The target is a lantibiotic biosynthesis protein from Bacillota.

Target sequence: MWTSKHIFIHDYKLVDVFLQENLLPLINRCALDKWFFIRYWQGGPHIRLRYKIKELQVKHDFEKELEDTLRDFQLEYQNEKFSEVSYDDRVVQLEGVKDLKVYPNFSIQDILYVPEVARYGGEEAVSFSEELFSYSSELASYVIQEIAWPKRYIIAFDVMFYSYKMAEKLGIAPAREVFFSNYNQVWSSFKDREELSKIQGLLQTRLEQLENKESIPKVYKKYFESMENNLKLIMEHQNVYTKETMYYILISHIHMLNNRLGLSPQNEYLLSRVFLKKGDYSNEVMGL

Starting binder: DDEILEIFLKIIENLKSEEDIEILIEFLIKLLEKKKNGDGGGDDGLSYAQFFKLLPELQKKFPNSEAVSKFAFKLFSPSKQ

Predicted structure:
């Protein structure tokens, strides 16, 4: 059974600092049996941490060290000015009616993990997605701790590209334009500005590089091996298999890696849009 | 089932105004929320696969519609793991 902690830090930049300098290094030292995390907004900016620890003493020691680690972080940053928690109106409206309770800053809450069984293909299939959540969290943990922030855009872009290639390999991809057009449409309410055109230009160059590569970089191999294995198991154990339901599951995994990396809805709009321009995947020569 | 999908595809084909799109989208979102909540017993109306078949047709006809963007977001319904 998953143990679940919600860790509230009322500043998104400090959430990333806590992950990078405190939480993820602690997790690396504690050798949890299984774990995953996400970032979330409802109730105040927070980390959702899910884990399994079989031995009760190891669980107690981890949870004590987690409390101590957050306390030390609080002491370091308690003099920072924290704005009153407010929610992006677009997110509130799009997500629907929400409980607007705000949890205390620098607190850990025991809020249950509720598996999204229907989203991930049913009671039997959801466990294979949970396995992939763990590999996604390991990849994100490495990137957060070892890679400079600007390169996170490149990592996210690469993962989106290779996720499409995986979908192609498994026979569950729609045409590339449809795959990314649907994804881009999800985030099109968050289109803010065109001043990000410099990043788009860099990503167009990256797309050309990726199209010319013959093998997936080593950093992504463990994640994509897990994706292939677990998507195949989902296809075998899903209550009602269709290509469209597999697409829905896959884009959920793409989004959640971007979430783990700290990318915004605006970033997801930007990244997915790059695949829609002159980026015909069919090896068409590009005069970029 | 497929008959219901075909009816919606024909409605989309014949839409002429942005007000009509907004009305259709509100109806589709209500069906989707009912399905996600399990209120309808699970088998009436559209399947998730059929909802995903409607999205490209809406995008093709109305590529800049904010209502279509809202439908796409609601259909995807970002994971809360």

All structures and binding outcomes here are computed predictions, not laboratory measurements.

Q: What does changing Ser79 to Asp do in the binder's tail?

A: Predicted affinity falls. Ser79 hydrogen-bonds to target Glu116 and Tyr120, while the Asp variant cannot be placed reliably. A negative charge beside Glu116 may be the problem.

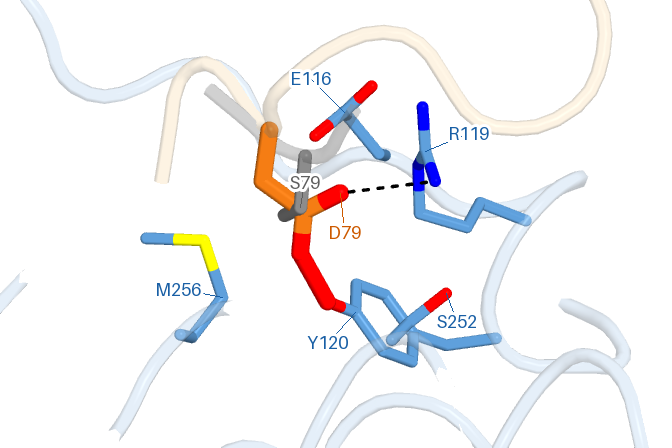
Ser79 to Asp near target Glu116, Arg119 and Tyr120, with the old side chain gray, the new one orange and target residues blue. Each close-up shows one of several predicted models, with close polar atoms joined by dashes; the text goes by what most predictions agree on, which may be fewer bonds.

Q: How does Phe73 to Tyr fare in the binder's fourth helix?

A: The modelled interface improves. The ring still lies against target Leu94, Glu95, Trp187 and Phe190, and a new hydrogen bond to Glu95 probably explains the gain. This design becomes the parent.

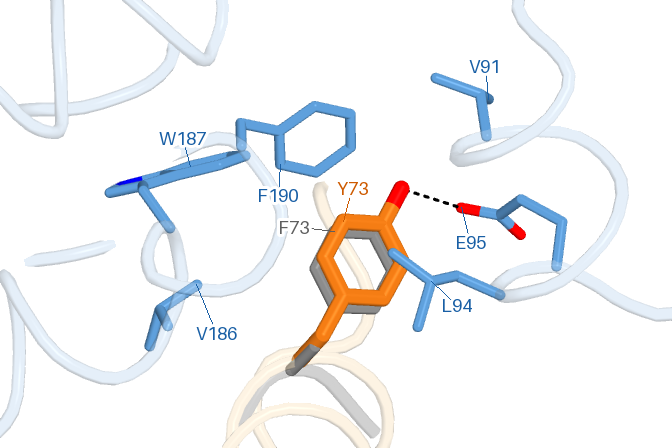
Phe73 to Tyr among target Leu94, Glu95, Trp187 and Phe190.

Q: What about Ser69 to Thr, in the same helix?

A: It brings a large predicted loss. Ser69 hydrogen-bonds to target Gln185 and Ser188, but Thr keeps only the Gln185 bond, and binder Tyr73 loses touch with target Phe190. The extra methyl group may fit poorly here.

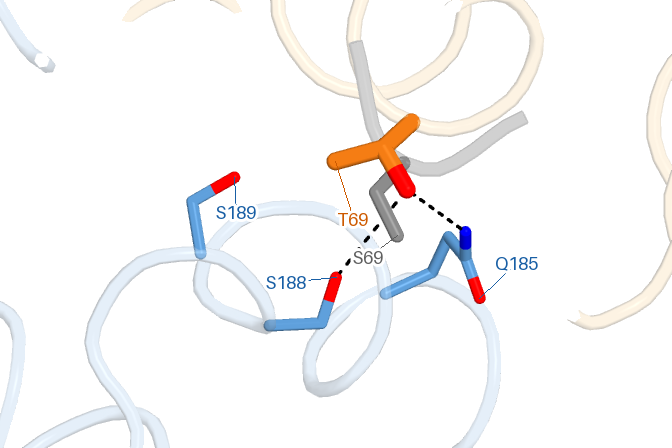
Ser69 to Thr beside target Gln185, Ser188 and Ser189.

Q: What happens with Ala72 to His, Phe76 to Tyr and Lys80 to Met together?

A: The binder is predicted to bind much more weakly, and its pose shifts. His72 gains a hydrogen bond to target Asn182, but position 76 loses its backbone bonds to target Arg119 and Tyr248 and its packing against Trp187, Ser252 and His255. Met80 lacks Lys80's backbone bond to target Glu116. No single change can be blamed.

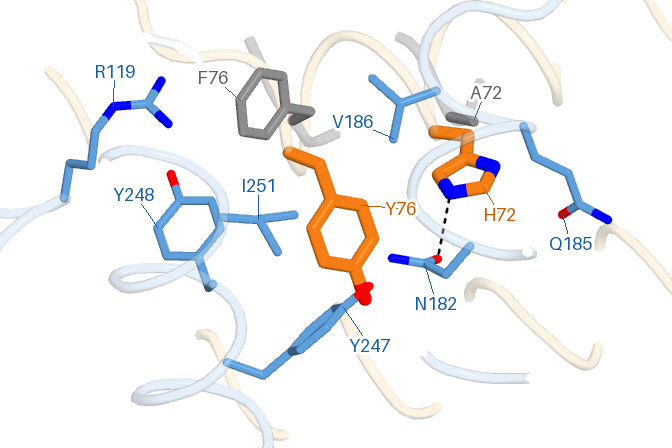
Phe76 to Tyr and Ala72 to His near target Asn182, Val186 and Tyr248.

Q: How does Ser79 to Gln compare with the parent?

A: The modelled interface deteriorates. Gln keeps the hydrogen bond to target Tyr120 and reaches Ser252 and His255, but gives up the bond to Glu116. Its binder neighbours Pro78 and Lys80 also lose packing, so the longer side chain may unsettle this parent's tail.

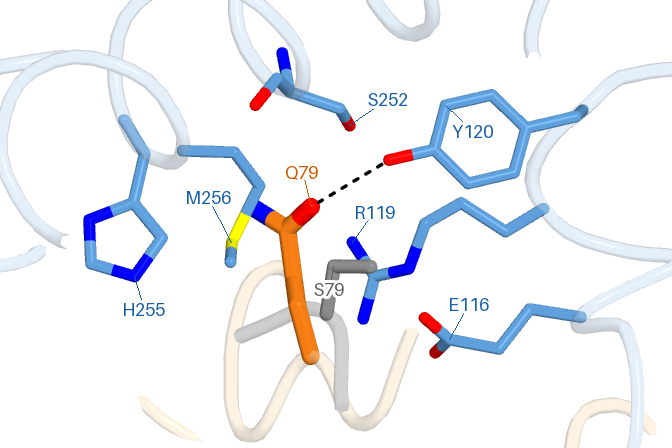
Ser79 to Gln among target Glu116, Tyr120, Ser252 and His255.

Q: Does Asn64 to Lys, in the loop before the fourth helix, matter?

A: It is predicted to be damaging. Neither residue touches the target consistently, and the small contact shifts elsewhere offer no clear explanation.

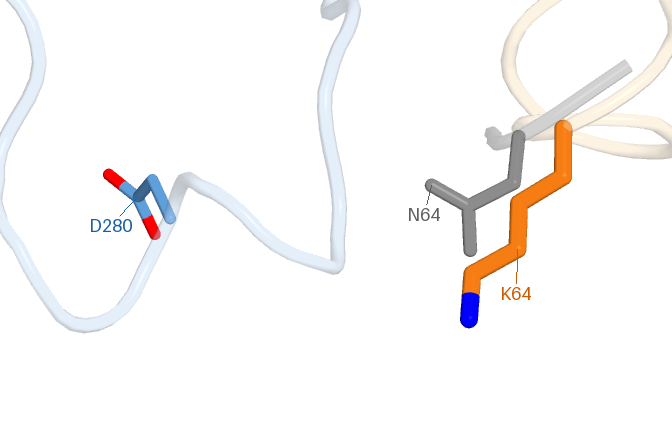
Asn64 to Lys with target Asp280.

Q: What comes of combining Phe52 to Leu, Leu55 to Met and Phe76 to Pro?

A: Predicted affinity falls sharply, and no dependable pose emerges. In the parent's third helix, Phe52 rests on target Tyr248 and Leu55 only grazes the target, while Phe76 is extensively packed in the fourth. Proline could disrupt that helix, though this trial cannot separate the changes.

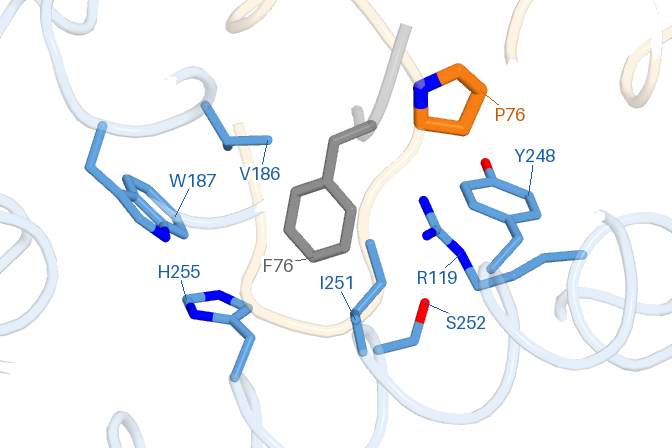
Phe76 to Pro, overlaid on the parent's pose, near target Val186, Trp187 and Ile251.

Q: And Pro56 to Trp, in the third helix?

A: The binder is predicted to bind more tightly. Pro56 merely brushes target Asn182, whereas Trp lies against Pro174, Glu244, Tyr247 and Tyr248 and makes a backbone hydrogen bond to Tyr248. The broad ring likely covers unused surface, and removing proline may also help the helix. Trp56 joins Tyr73 in the parent.

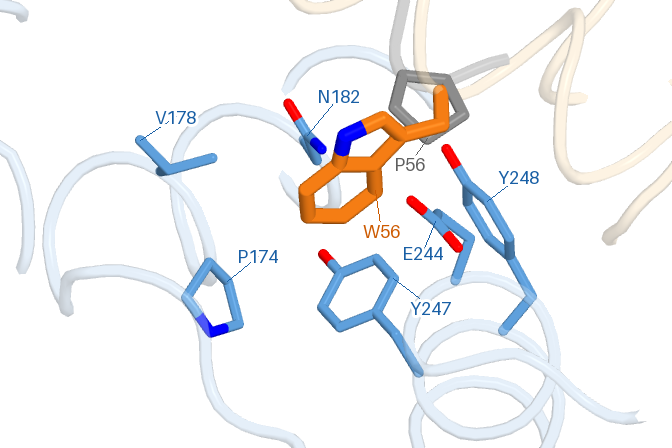
Pro56 to Trp near target Pro174, Glu244, Tyr247 and Tyr248, with the old binder overlaid on the new pose.

Q: How do Lys74 to Arg, Phe76 to Ile and Ser79 to Gln work as a set?

A: They give a predicted gain, and all three are carried forward. Arg74 keeps Lys74's hydrogen bond to the backbone of target Leu94. Ile76 still touches target Val186 and Ile251, trading Trp187, Ser252 and His255 for Tyr248. Gln79 loses target Glu116 but bonds to Tyr120 and the Ser252 backbone.

Gln79 alone was a predicted loss in an earlier parent, so context seems to matter. Perhaps the smaller Ile76 leaves it room near target Ser252, but no variant isolates that effect.

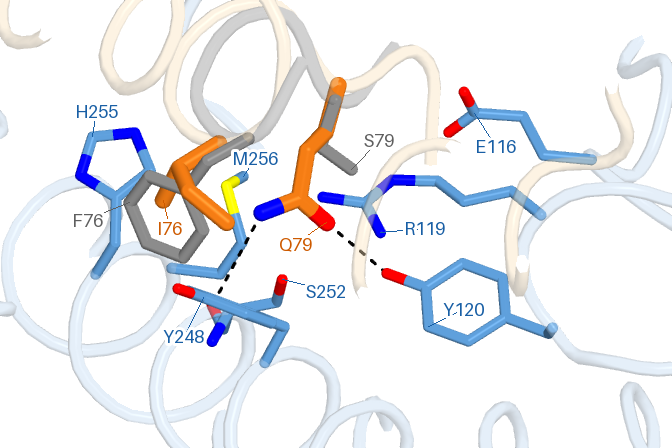
Ser79 to Gln and Phe76 to Ile near target Tyr120, Tyr248 and Ser252.

Q: What follows from Pro63 to His, Tyr73 to Met and Leu75 to Tyr?

A: Together they lower predicted affinity. His63 adds packing against target Ser181 and Val285, and position 75 keeps its backbone bond to target Arg119. Met73 retains much of Tyr73's packing but lacks its hydrogen bond to target Glu95, one plausible contributor to the loss.

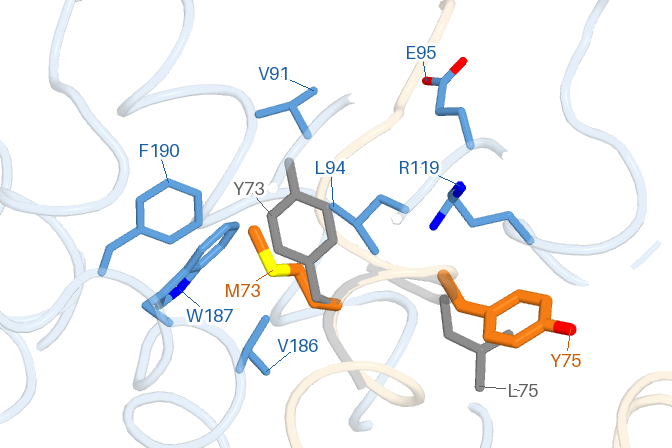
Tyr73 to Met and Leu75 to Tyr near target Glu95, Arg119 and Trp187.

Q: What is the effect of Phe52 to Tyr?

A: It is predicted to be tolerated, with no clear gain, so the parent stays. Both rings sit against target Thr245 and Tyr248. Tyr adds a hydrogen bond to the backbone of target Arg119, which may only repay the cost of pulling its hydroxyl from water.

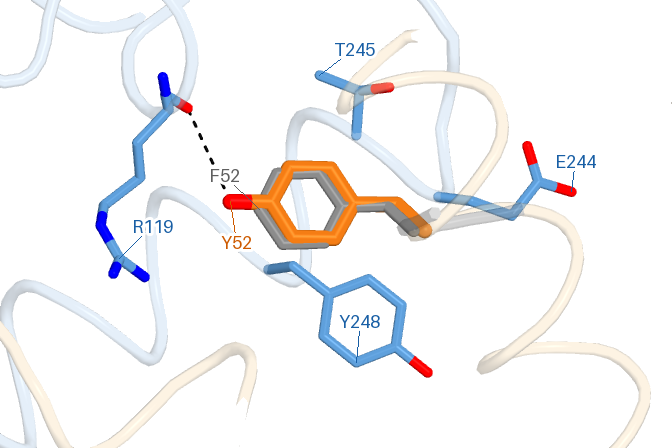
Phe52 to Tyr beside target Arg119, Thr245 and Tyr248.

Q: How does the binder respond to Pro63 to Ala, Ala72 to Tyr and Gln81 to Val?

A: The modelled interface deteriorates badly and the pose moves. Position 63 keeps its backbone bond to target Gln185, and bulky Tyr72 reaches target Tyr248. The terminal Gln81 nestles against target Ile38, Phe133 and Met256 and hydrogen-bonds to Arg50, Tyr120 and Arg260, whereas Val makes only glancing contact. Losing this anchor is a likely cause, although crowding at 72 could contribute.

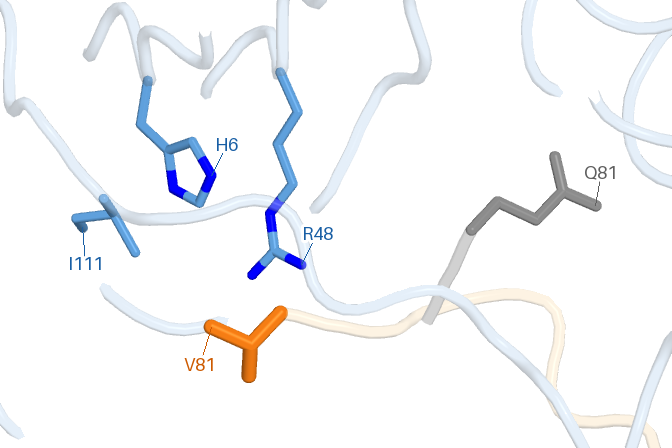
Gln81 to Val near target His6, Arg48 and Ile111, with the old binder overlaid on the new pose.

Q: What does Glu66 to Asp do in the fourth helix?

A: Predicted affinity is essentially unchanged, and the parent is retained. Both residues are acidic, and neither makes lasting contact with the target.

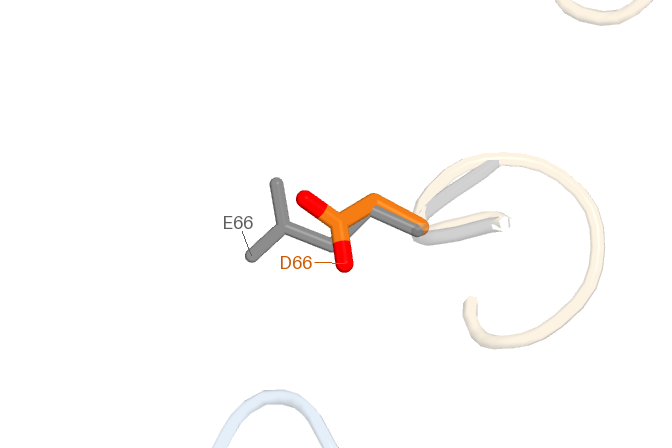
Glu66 to Asp, with no target residue close enough to draw.

Q: What about Phe52 to Tyr with Gln59 to Arg and Arg74 to Leu?

A: The modelled interface comes out about level, so these changes are not kept. Tyr52 again bonds to the backbone of target Arg119. Arg59 gains a hydrogen bond to target Ser181 but lacks Gln59's bonds to Gln185 and Tyr248. Leu74 touches target Glu95 but loses the bond to Leu94. The gains and losses may cancel.

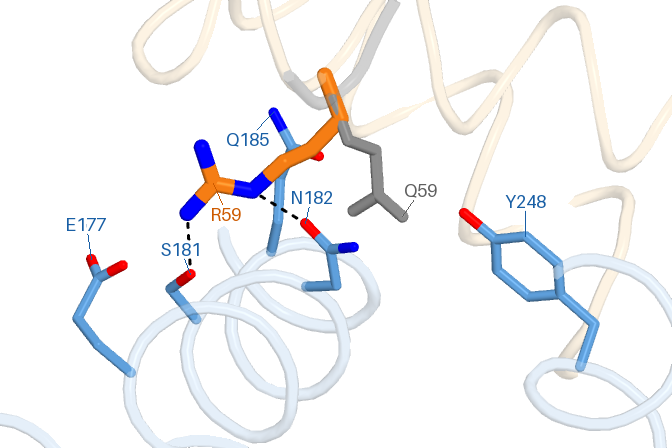
Gln59 to Arg near target Ser181, Asn182, Gln185 and Tyr248.

The best design carries Pro56 to Trp, Phe73 to Tyr, Lys74 to Arg, Phe76 to Ile and Ser79 to Gln. Its modelled interface is confidently placed and far better than the start's.

Final binder: DDEILEIFLKIIENLKSEEDIEILIEFLIKLLEKKKNGDGGGDDGLSYAQFFKLLWELQKKFPNSEAVSKFAYRLISPQKQ

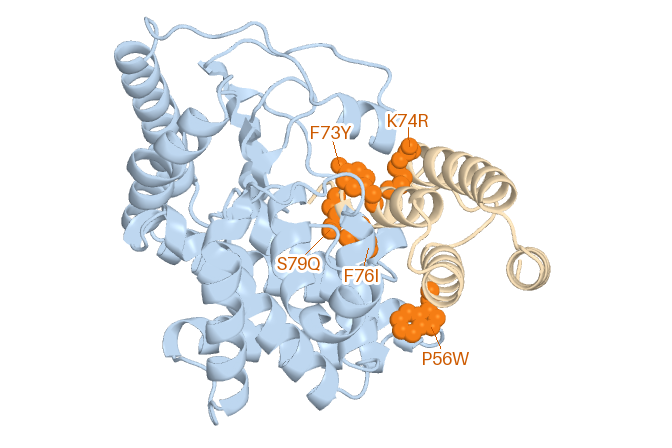
The final complex, with the target pale blue, the binder pale orange and the changed side chains as orange spheres.

For this target, the predictions favor aromatic rings on the binder's third helix: Trp56 against target Tyr247 and Tyr248, and Phe or Tyr at 52. On the fourth helix, they favor Tyr73 for its packing and its bond to target Glu95, a small Ser69 by target Gln185, and a hydrophobic residue at 76 against target Val186 and Ile251.

In the tail, they favor neutral hydrogen-bonding side chains: Gln81 reaching target Tyr120 and Arg260, and either Ser79 or, alongside Arg74 and Ile76, Gln79.

They argue against Asp79, Thr69 and Lys64. Bulky residues at 72, Pro76 and Val81 also look risky, though each appears only in combination with other changes.